Reading a binding site on a TPD1-like protein, one side chain at a time

The chemical problem here is a mixed surface. The site offers a binder aromatic rings and greasy aliphatic side chains, but between them sit small polar groups, exposed backbone and charges of both signs. A binder that is only oily would leave the polar groups without partners, and one that is only charged would waste the rings. Each contact residue has to suit its own few neighbors.

The target is the TPD1 protein homolog 1A-like, from the flowering-plant group Mesangiospermae; the chain used may be one domain of the full protein. The binder is a minibinder of 64 residues, with two helices joined by a loop making up its contact surface. Both the structures and the binding outcomes below were computed from predicted interfaces; nothing was measured.

Target sequence: MAAALKFFYAILILGILGKGCCHCDINSIVISQHQTEHVVNGKPEFEVEVKNNCICTQENVRFSCVGFSSIEEVDPSIFRKEGNTCLLNNGEYFYGFTTIQFKYAWDTHFDLKPIDSVIACS

Starting binder sequence: DEERIRRLRRLERQLKALYEWEYKLYQLYAAEDPNGPEAQQLKRMLRGTARQIQRVQRMIRALQ

Backbone model:
């Protein structure tokens, strides 16, 4: 465990030395969700956690969110549907190793997959 | 007034994220040789982060 963690950090540092061209990409955006204890107007509530698992800031992060809908309001500056995709954090900076959370409520969970971002290593 | 509150909320979220980011950068820096090239790059990133924090703080003050 500790040796694997140190190796992980060493890889990240080498990416920094490569002019911020670390191996960060859209696959570094890790998403998980779980059903909460609450029901909103008869629909189960889900909490979504999105993590940027990379030292580089990412922006304009988008998700595939086919059919996304929620009876519970989701702050549109955090997550909103725009045509066939959903925009995270109003397209603004999603800093490295930080987490964004939001909740939605619908008949079932949605398969939210990160599909696009811009790497903004400073 | 509603627009101002929404902007303040976004800026406060950004500031919280910047502090969390700064903390992660300090952790990485503490693991490096302070005279090595990795530590020098991390110091540059920390300086940039500090400037962004100050900018966001000024914007928050201007909306209050």
């Amino acid at each position: 465990m500790a040796a694997a963690l140190k190796f992980f950090y060493a890889i990240l540092i080498l990416g920094i030395l490569g002019k911020g061209c670390c191996h960060c990409d859209i696959n570094s955006i890790v998403i998980s969700q779980h059903q909460t204890e609450h029901v909103v107007n008869g629909k189960p509530e889900f909490e979504v956690e999105v993590k940027n698992n990379c030292i580089c800031t990412q922006e304009n992060v988008r998700f595939s969110c086919v059919g996304f809908s929620s009876i519970e309001e989701v702050d549109p500056s955090i997550f909103r549907k725009e045509g066939n995709t959903c925009l995270l954090n109003n397209g603004e900076y999603f800093y490295g190793f930080t987490t964004i959370q939001f909740k939605y409520a619908w008949d079932t969970h949605f398969d939210l997959k990160p599909i696009d971002s811009v790497i903004a290593c400073s | 007034d509603e627009e101002r509150i929404r902007r303040l909320r976004r800026l406060e979220r950004q500031l919280k994220a910047l502090y969390e980011w700064e903390y992660k950068l300090y952790q990485l820096y503490a693991a490096e040789d302070p005279n090595g090239p990795e530590a020098q790059q991390l110091k540059r990133m920390l300086r940039g982060t500090a400037r962004q924090i100050q900018r966001v703080q000024r914007m928050i003050r201007a909306l209050q």

In the starting model, helix 1 of the binder did most of the work. Its R10 and R13 reached the target's polar edge, around D75, S77 and E92. Further along, Q14, A17, L18 and W21 gathered around the target's Y95, K24 lay against F97, and L25 and L28 met I55. Helix 2 added M45 against I55 and a hydrogen bond from Q52 to Y95. Each round below made one swap in the current lead, which changed only when a variant was predicted to bind better.

The first round tried R13->D on helix 1. In the starting design, R13 formed a salt bridge with the target's D75, hydrogen-bonded to S77 and rested against I78. The swap likely made a looser binder than the starting design, which remained the current lead. The model gave no dependable placement for D13. A plausible reason is charge: an acid now faced the acidic D75, where a base had been.

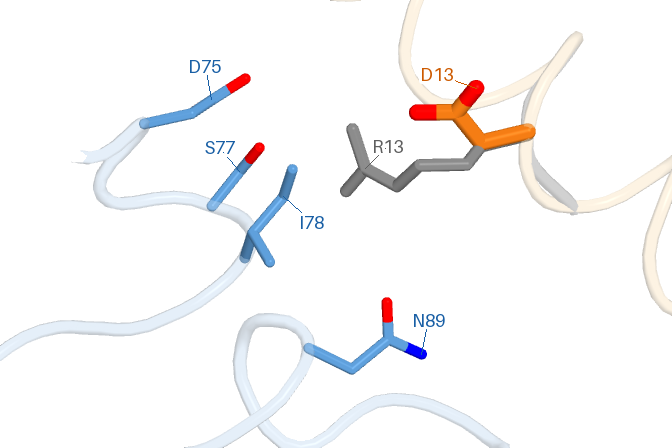
R13->D with target residues D75, S77, I78 and N89; the old side chain is gray, the new one orange and the target's residues blue. In every panel, a dashed line is a polar contact in that particular model; the description keeps to bonds found in a majority of the models.

Next came Q41->F, on helix 2. Q41 had no lasting contact with the target. For this variant, binding to the target probably deteriorated, and the current lead stayed as it was. The complex could not be modelled with confidence, so there are no new contacts to read. Perhaps a large hydrophobic ring found no suitable partner here, but the contacts cannot confirm that.

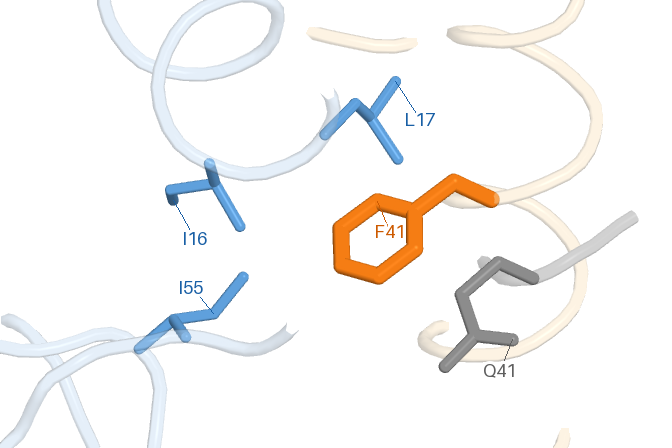
Q41->F with target residues I16, L17 and I55.

The following round moved to the loop between the helices, with E32->Q. E32 also lacked a stable target contact at this stage. With the swap applied, binding was presumably reduced, so it was not kept. The predicted position of Q32 was too uncertain to interpret. The swap removes a negative charge, but no contact shows why that should matter.

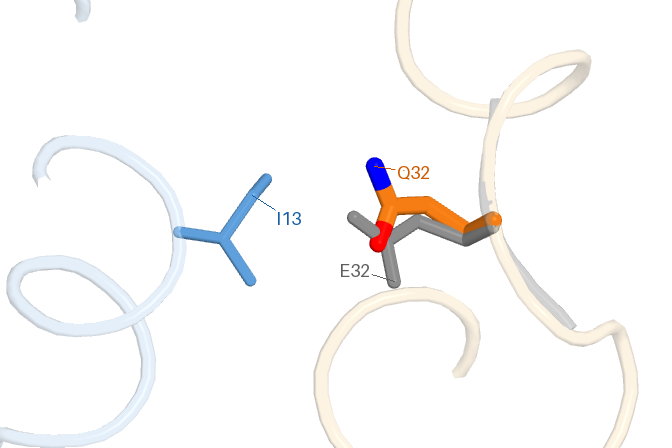
E32->Q with target residue I13.

Q14->E returned to helix 1. Q14 hydrogen-bonded to the target's Y95 and lay against its ring. The variant was predicted to be the stronger binder, and it became the current lead, carrying E14 forward. E14 kept both contacts with Y95. Elsewhere, the model lost R10's salt bridge with E92, A17's contact with Y95 and Q52's hydrogen bond to Y95. The contacts therefore do not explain the gain; on paper, the interface had become poorer.

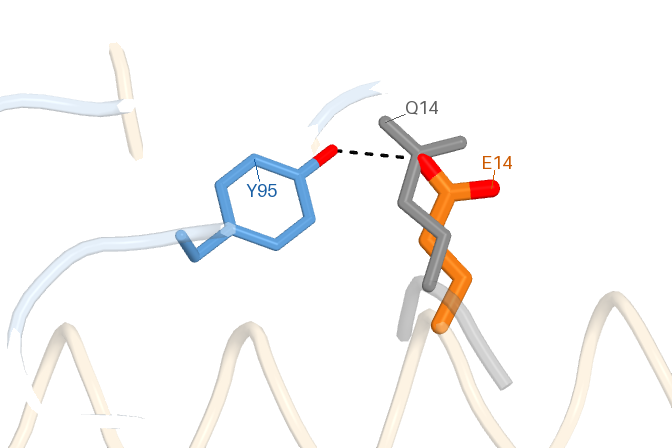
Q14->E with target residue Y95.

W21->I was built on that new lead. W21 lay against the target's Y95 and G96, and its side chain hydrogen-bonded to the backbone of I55. The swap likely made a much looser binder, and W21 stayed. No reliable pose emerged for I21. Isoleucine is greasy but has neither an aromatic ring nor a side-chain group that can hydrogen-bond, which may be why it was a poor substitute.

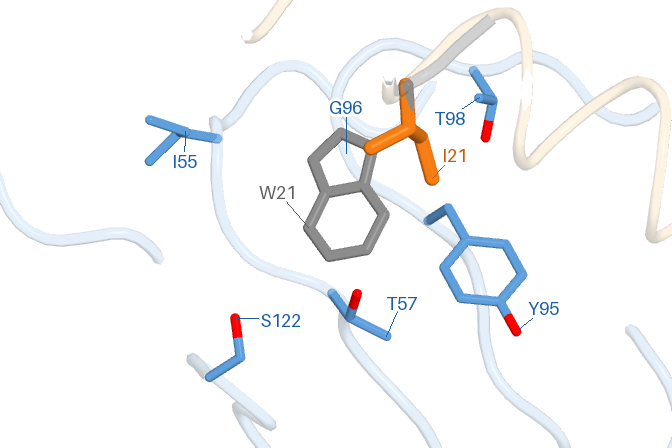
W21->I with target residues I55, T57, Y95, G96, T98 and S122.

The next swap, E38->F, was near the start of helix 2. E38 made only a glancing approach to the target's L17. For this variant, binding probably improved, and F38 joined E14 in the current lead. The new ring settled against I55. The likely reason is polarity: a hydrophobic side chain suits a neighborhood of leucine and isoleucine better than a charged one.

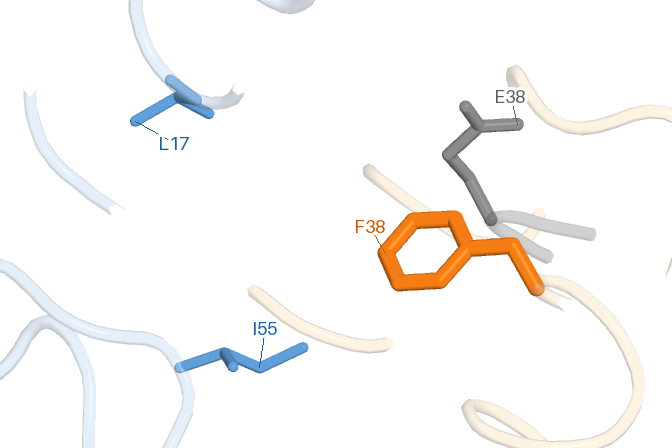
E38->F with target residues L17 and I55.

L28->E tested a helix 1 position close to that same greasy area. L28 sat at the margin of the target's I55 and F97, touching both only lightly. With the swap applied, binding was presumably reduced by a wide margin, so L28 was retained. E28 was modelled against I55. Contact alone was evidently not enough in the prediction; a charged group beside isoleucine probably has no favorable partner.

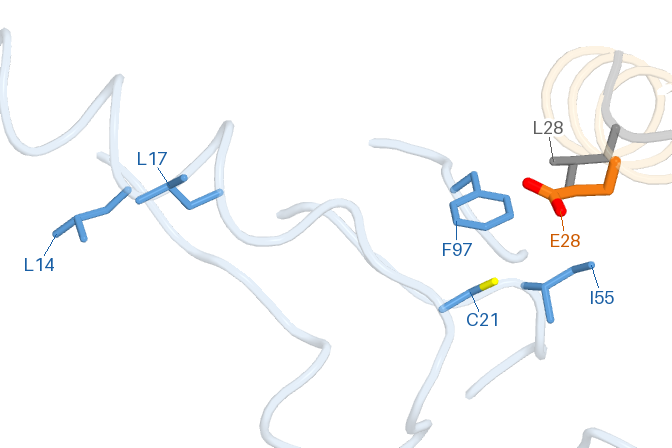
L28->E with target residues L14, L17, C21, I55 and F97.

E14->D revisited a residue the lead had recently acquired. E14 hydrogen-bonded to the target's Y95 and lay against it, although its negative charge was also near that of E92. The aspartate variant was predicted to be a far weaker binder, and E14 stayed. D14 had no trustworthy pose. The charge is the same but the side chain is shorter, so lost reach is the natural suspect.

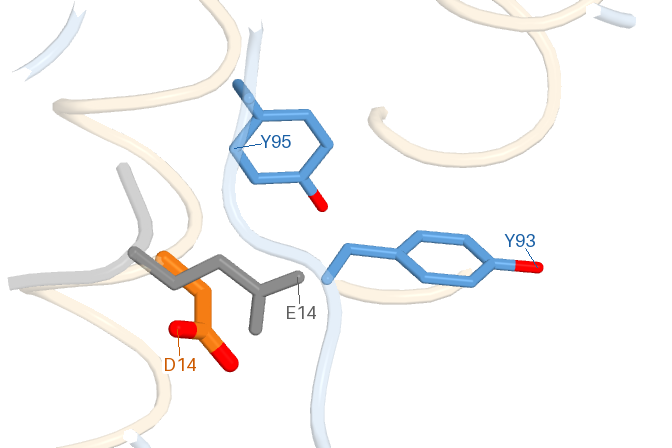
E14->D with target residues Y93 and Y95.

K24->L changed a helix 1 lysine that lay along the target's F97. Relative to the current lead, the swap likely made a much looser binder, and K24 was kept. The modelled complex was too unsure to show what L24 touched. Leucine could still meet a phenylalanine, but it has no positive charge to offer the aromatic ring, and that may be what was missed.

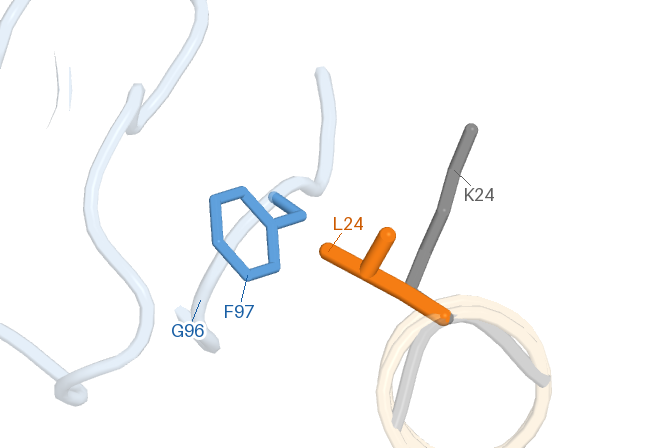
K24->L with target residues G96 and F97.

E20->H, also on helix 1, replaced a glutamate that only grazed the target's T98. For this variant, binding probably persisted unchanged, and the lead kept E20. H20 did make new contacts: its side chain hydrogen-bonded to the backbone of F97, and it lay against T98. A17 also met T98, and F38 reached K19. These additions brought no predicted gain, and the contacts do not say what offset them.

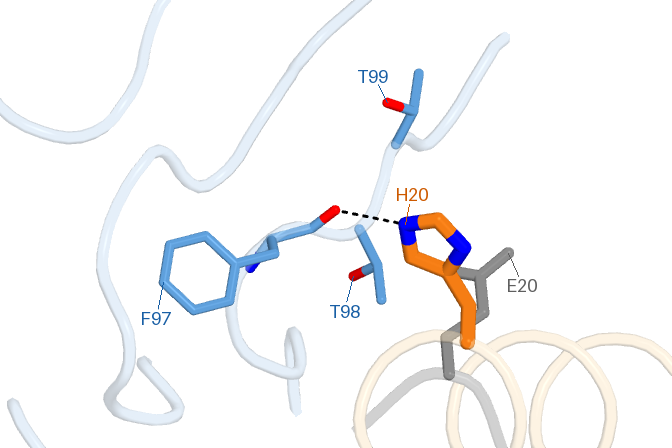
E20->H with target residues F97, T98 and T99.

R55->Y addressed helix 2, where R55 came just within reach of the target's Y93 and Y95. With the swap applied, binding was presumably much reduced, and R55 remained. The prediction offered no settled position for Y55. Losing a positive charge near two aromatic rings is one possible cause, though so light a contact makes the size of the drop hard to explain.

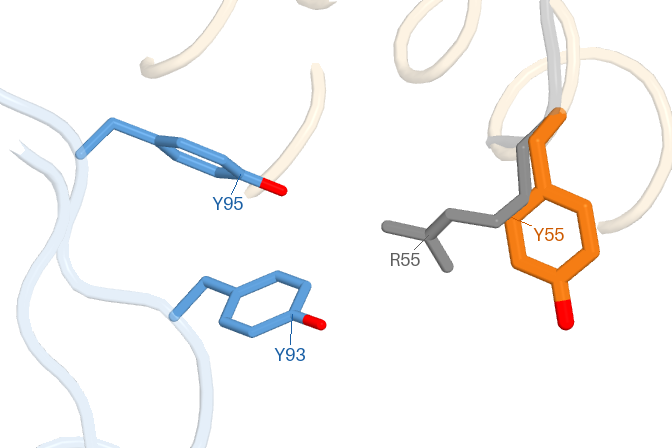
R55->Y with target residues Y93 and Y95.

K24->R asked a gentler question at a position already tried. K24 still lay along the target's F97. The arginine variant was predicted to be neither stronger nor weaker, so the lead kept K24. R24 held the contact with F97, although it came near the like-charged K51 of the target. The shared positive charge probably accounts for the similar result.

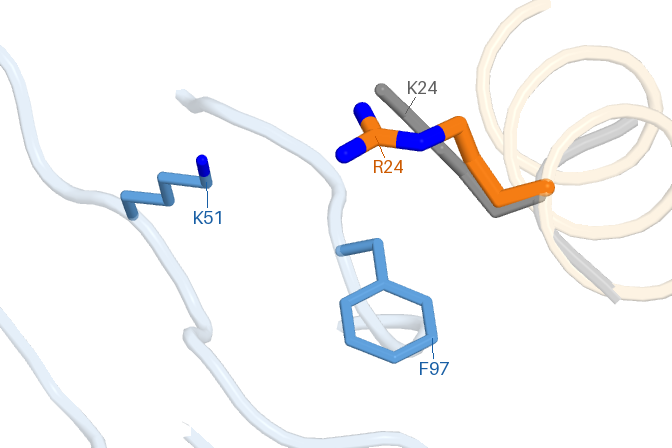
K24->R with target residues K51 and F97.

W21->V returned to the tryptophan that lay against the target's Y95 and G96 and hydrogen-bonded to the backbone of I55. The swap likely made a much looser binder than the current lead, and W21 stayed. V21 could not be placed with confidence. Like isoleucine, valine lacks both an aromatic ring and a hydrogen-bonding side chain, so the same explanation may apply.

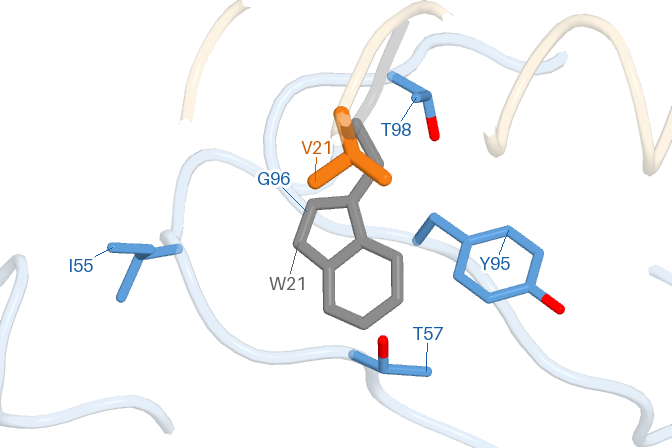
W21->V with target residues I55, T57, Y95, G96 and T98.

W21->H followed at the same position, with the same tryptophan contacts at stake. For this variant, binding probably improved, and H21 entered the current lead beside E14 and F38. H21 stayed against Y95 and G96, and its side chain now hydrogen-bonded to the backbone of G96 rather than I55. F38 also came to rest against K19. Histidine is smaller than tryptophan, yet it is still aromatic and able to hydrogen-bond, which may explain why it succeeded where the aliphatic residues did not.

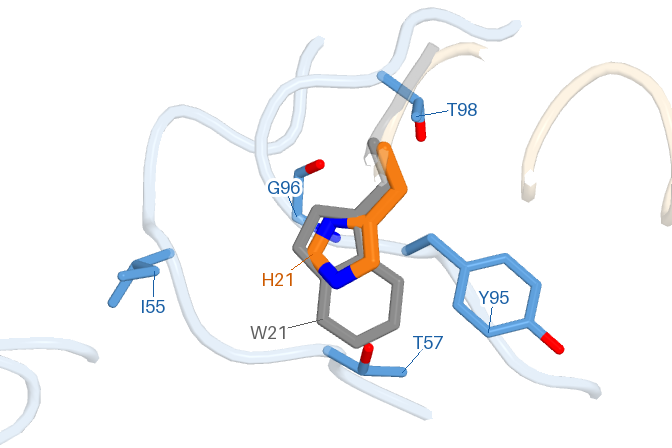
W21->H with target residues I55, T57, Y95, G96 and T98.

E32->H went back to the loop. In the current lead, unlike the starting model, E32 formed a salt bridge with the target's K19. With the swap applied, binding was presumably maintained, and the lead kept E32. H32 had no lasting target contact, F38 moved off K19, and E14 again sat near the like-charged E92. The salt bridge may therefore contribute little to the predicted binding.

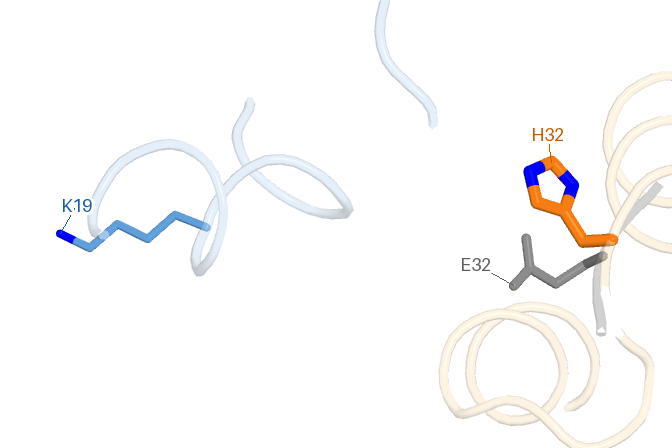
E32->H with target residue K19.

R13->K kept the positive charge at the polar edge of the site. R13 still paired with the target's D75, hydrogen-bonded to S77 and lay against I78. The lysine variant was predicted to be the weaker binder, so R13 stayed. K13 only brushed I78, and both polar contacts were gone; F38 also lost K19. Arginine has more hydrogen-bonding groups than lysine, so charge alone was probably not enough.

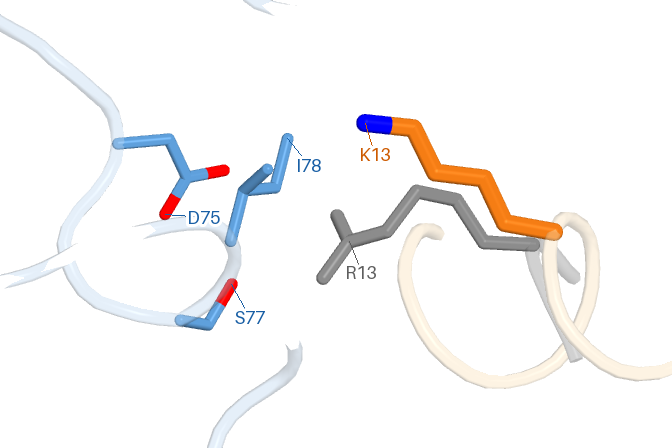
R13->K with target residues D75, S77 and I78.

L28->Y replaced the helix 1 leucine that now rested against the target's F97. The swap likely made a far looser binder, and L28 was retained. No believable pose was available for Y28. Tyrosine is larger than leucine and brings a polar hydroxyl; either could be unwelcome here, and the model does not separate them.

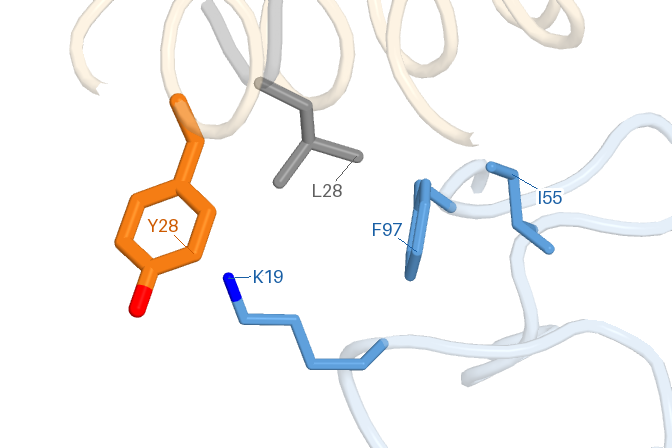
L28->Y with target residues K19, I55 and F97.

K24->F put an aromatic ring where K24 lay along the target's F97. For this variant, binding probably deteriorated, and K24 stayed. F24 still met F97, while F38 lost its contact with K19. Ring against ring kept the contact but not the charge, which again suggests that the positive charge matters.

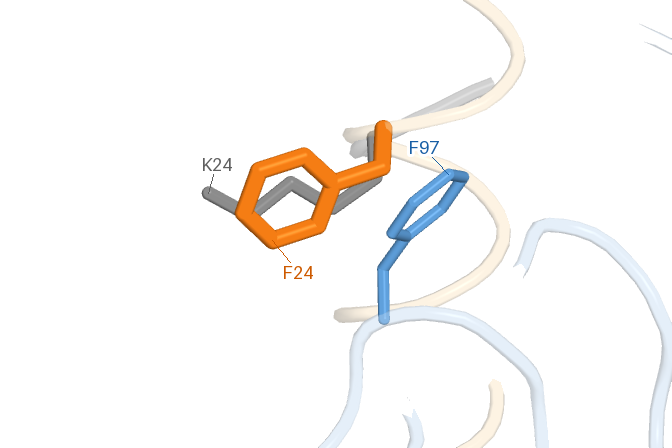
K24->F with target residue F97.

L18->M made a modest change on helix 1, where L18 lay against the target's Y95. With the swap applied, binding was presumably reduced, and the lead kept L18. M18 still met Y95, A17 joined it there, and H21's side chain shifted its hydrogen bond from the backbone of G96 to that of I55. These contacts do not clearly explain the loss.

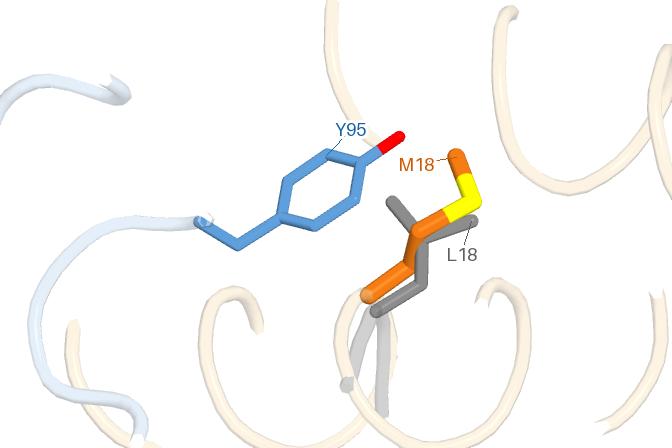
L18->M with target residue Y95.

The best design overall was the lead carrying Q14->E, E38->F and W21->H. It was predicted to bind far better than the starting design, and its interface was modelled with confidence.

Final binder sequence: DEERIRRLRRLERELKALYEHEYKLYQLYAAEDPNGPFAQQLKRMLRGTARQIQRVQRMIRALQ

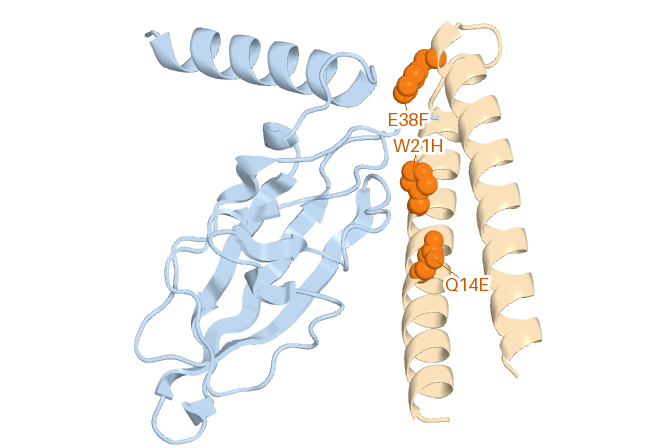
The whole final complex, with the target in pale blue, the binder in pale orange and the side chains that differ from the start as orange spheres.

What does this target want from a binder? The predictions favor a helix that changes character along its length. At the polar edge, position 13 calls for arginine, to pair with D75 and reach S77; lysine fell short and aspartate reversed the charge. Around Y95, position 14 favors glutamate over glutamine, and aspartate appears too short. Position 18 favors leucine over methionine. Position 21 wants an aromatic side chain that can also hydrogen-bond: histidine was preferred to tryptophan, while isoleucine and valine were poor choices.

Beside F97, position 24 should carry a positive charge, as lysine or arginine; leucine and phenylalanine both cost predicted binding. Position 28 should stay leucine, since glutamate and tyrosine were both strongly disfavored. On helix 2, phenylalanine at position 38 suits the greasy patch near I55, but that is no license to add rings anywhere: phenylalanine at position 41 was disfavored, as was tyrosine in place of R55.

Some positions appear more forgiving. Glutamate and histidine were predicted to perform alike at position 20, and also at position 32, though glutamine at 32 did worse in the starting design. R10, L25 and M45 also touch the target in the final model, but they were never varied, so their importance remains open. The broader lesson is to match charge, size and polarity to each neighbor, and not to assume that an extra modelled contact means stronger binding.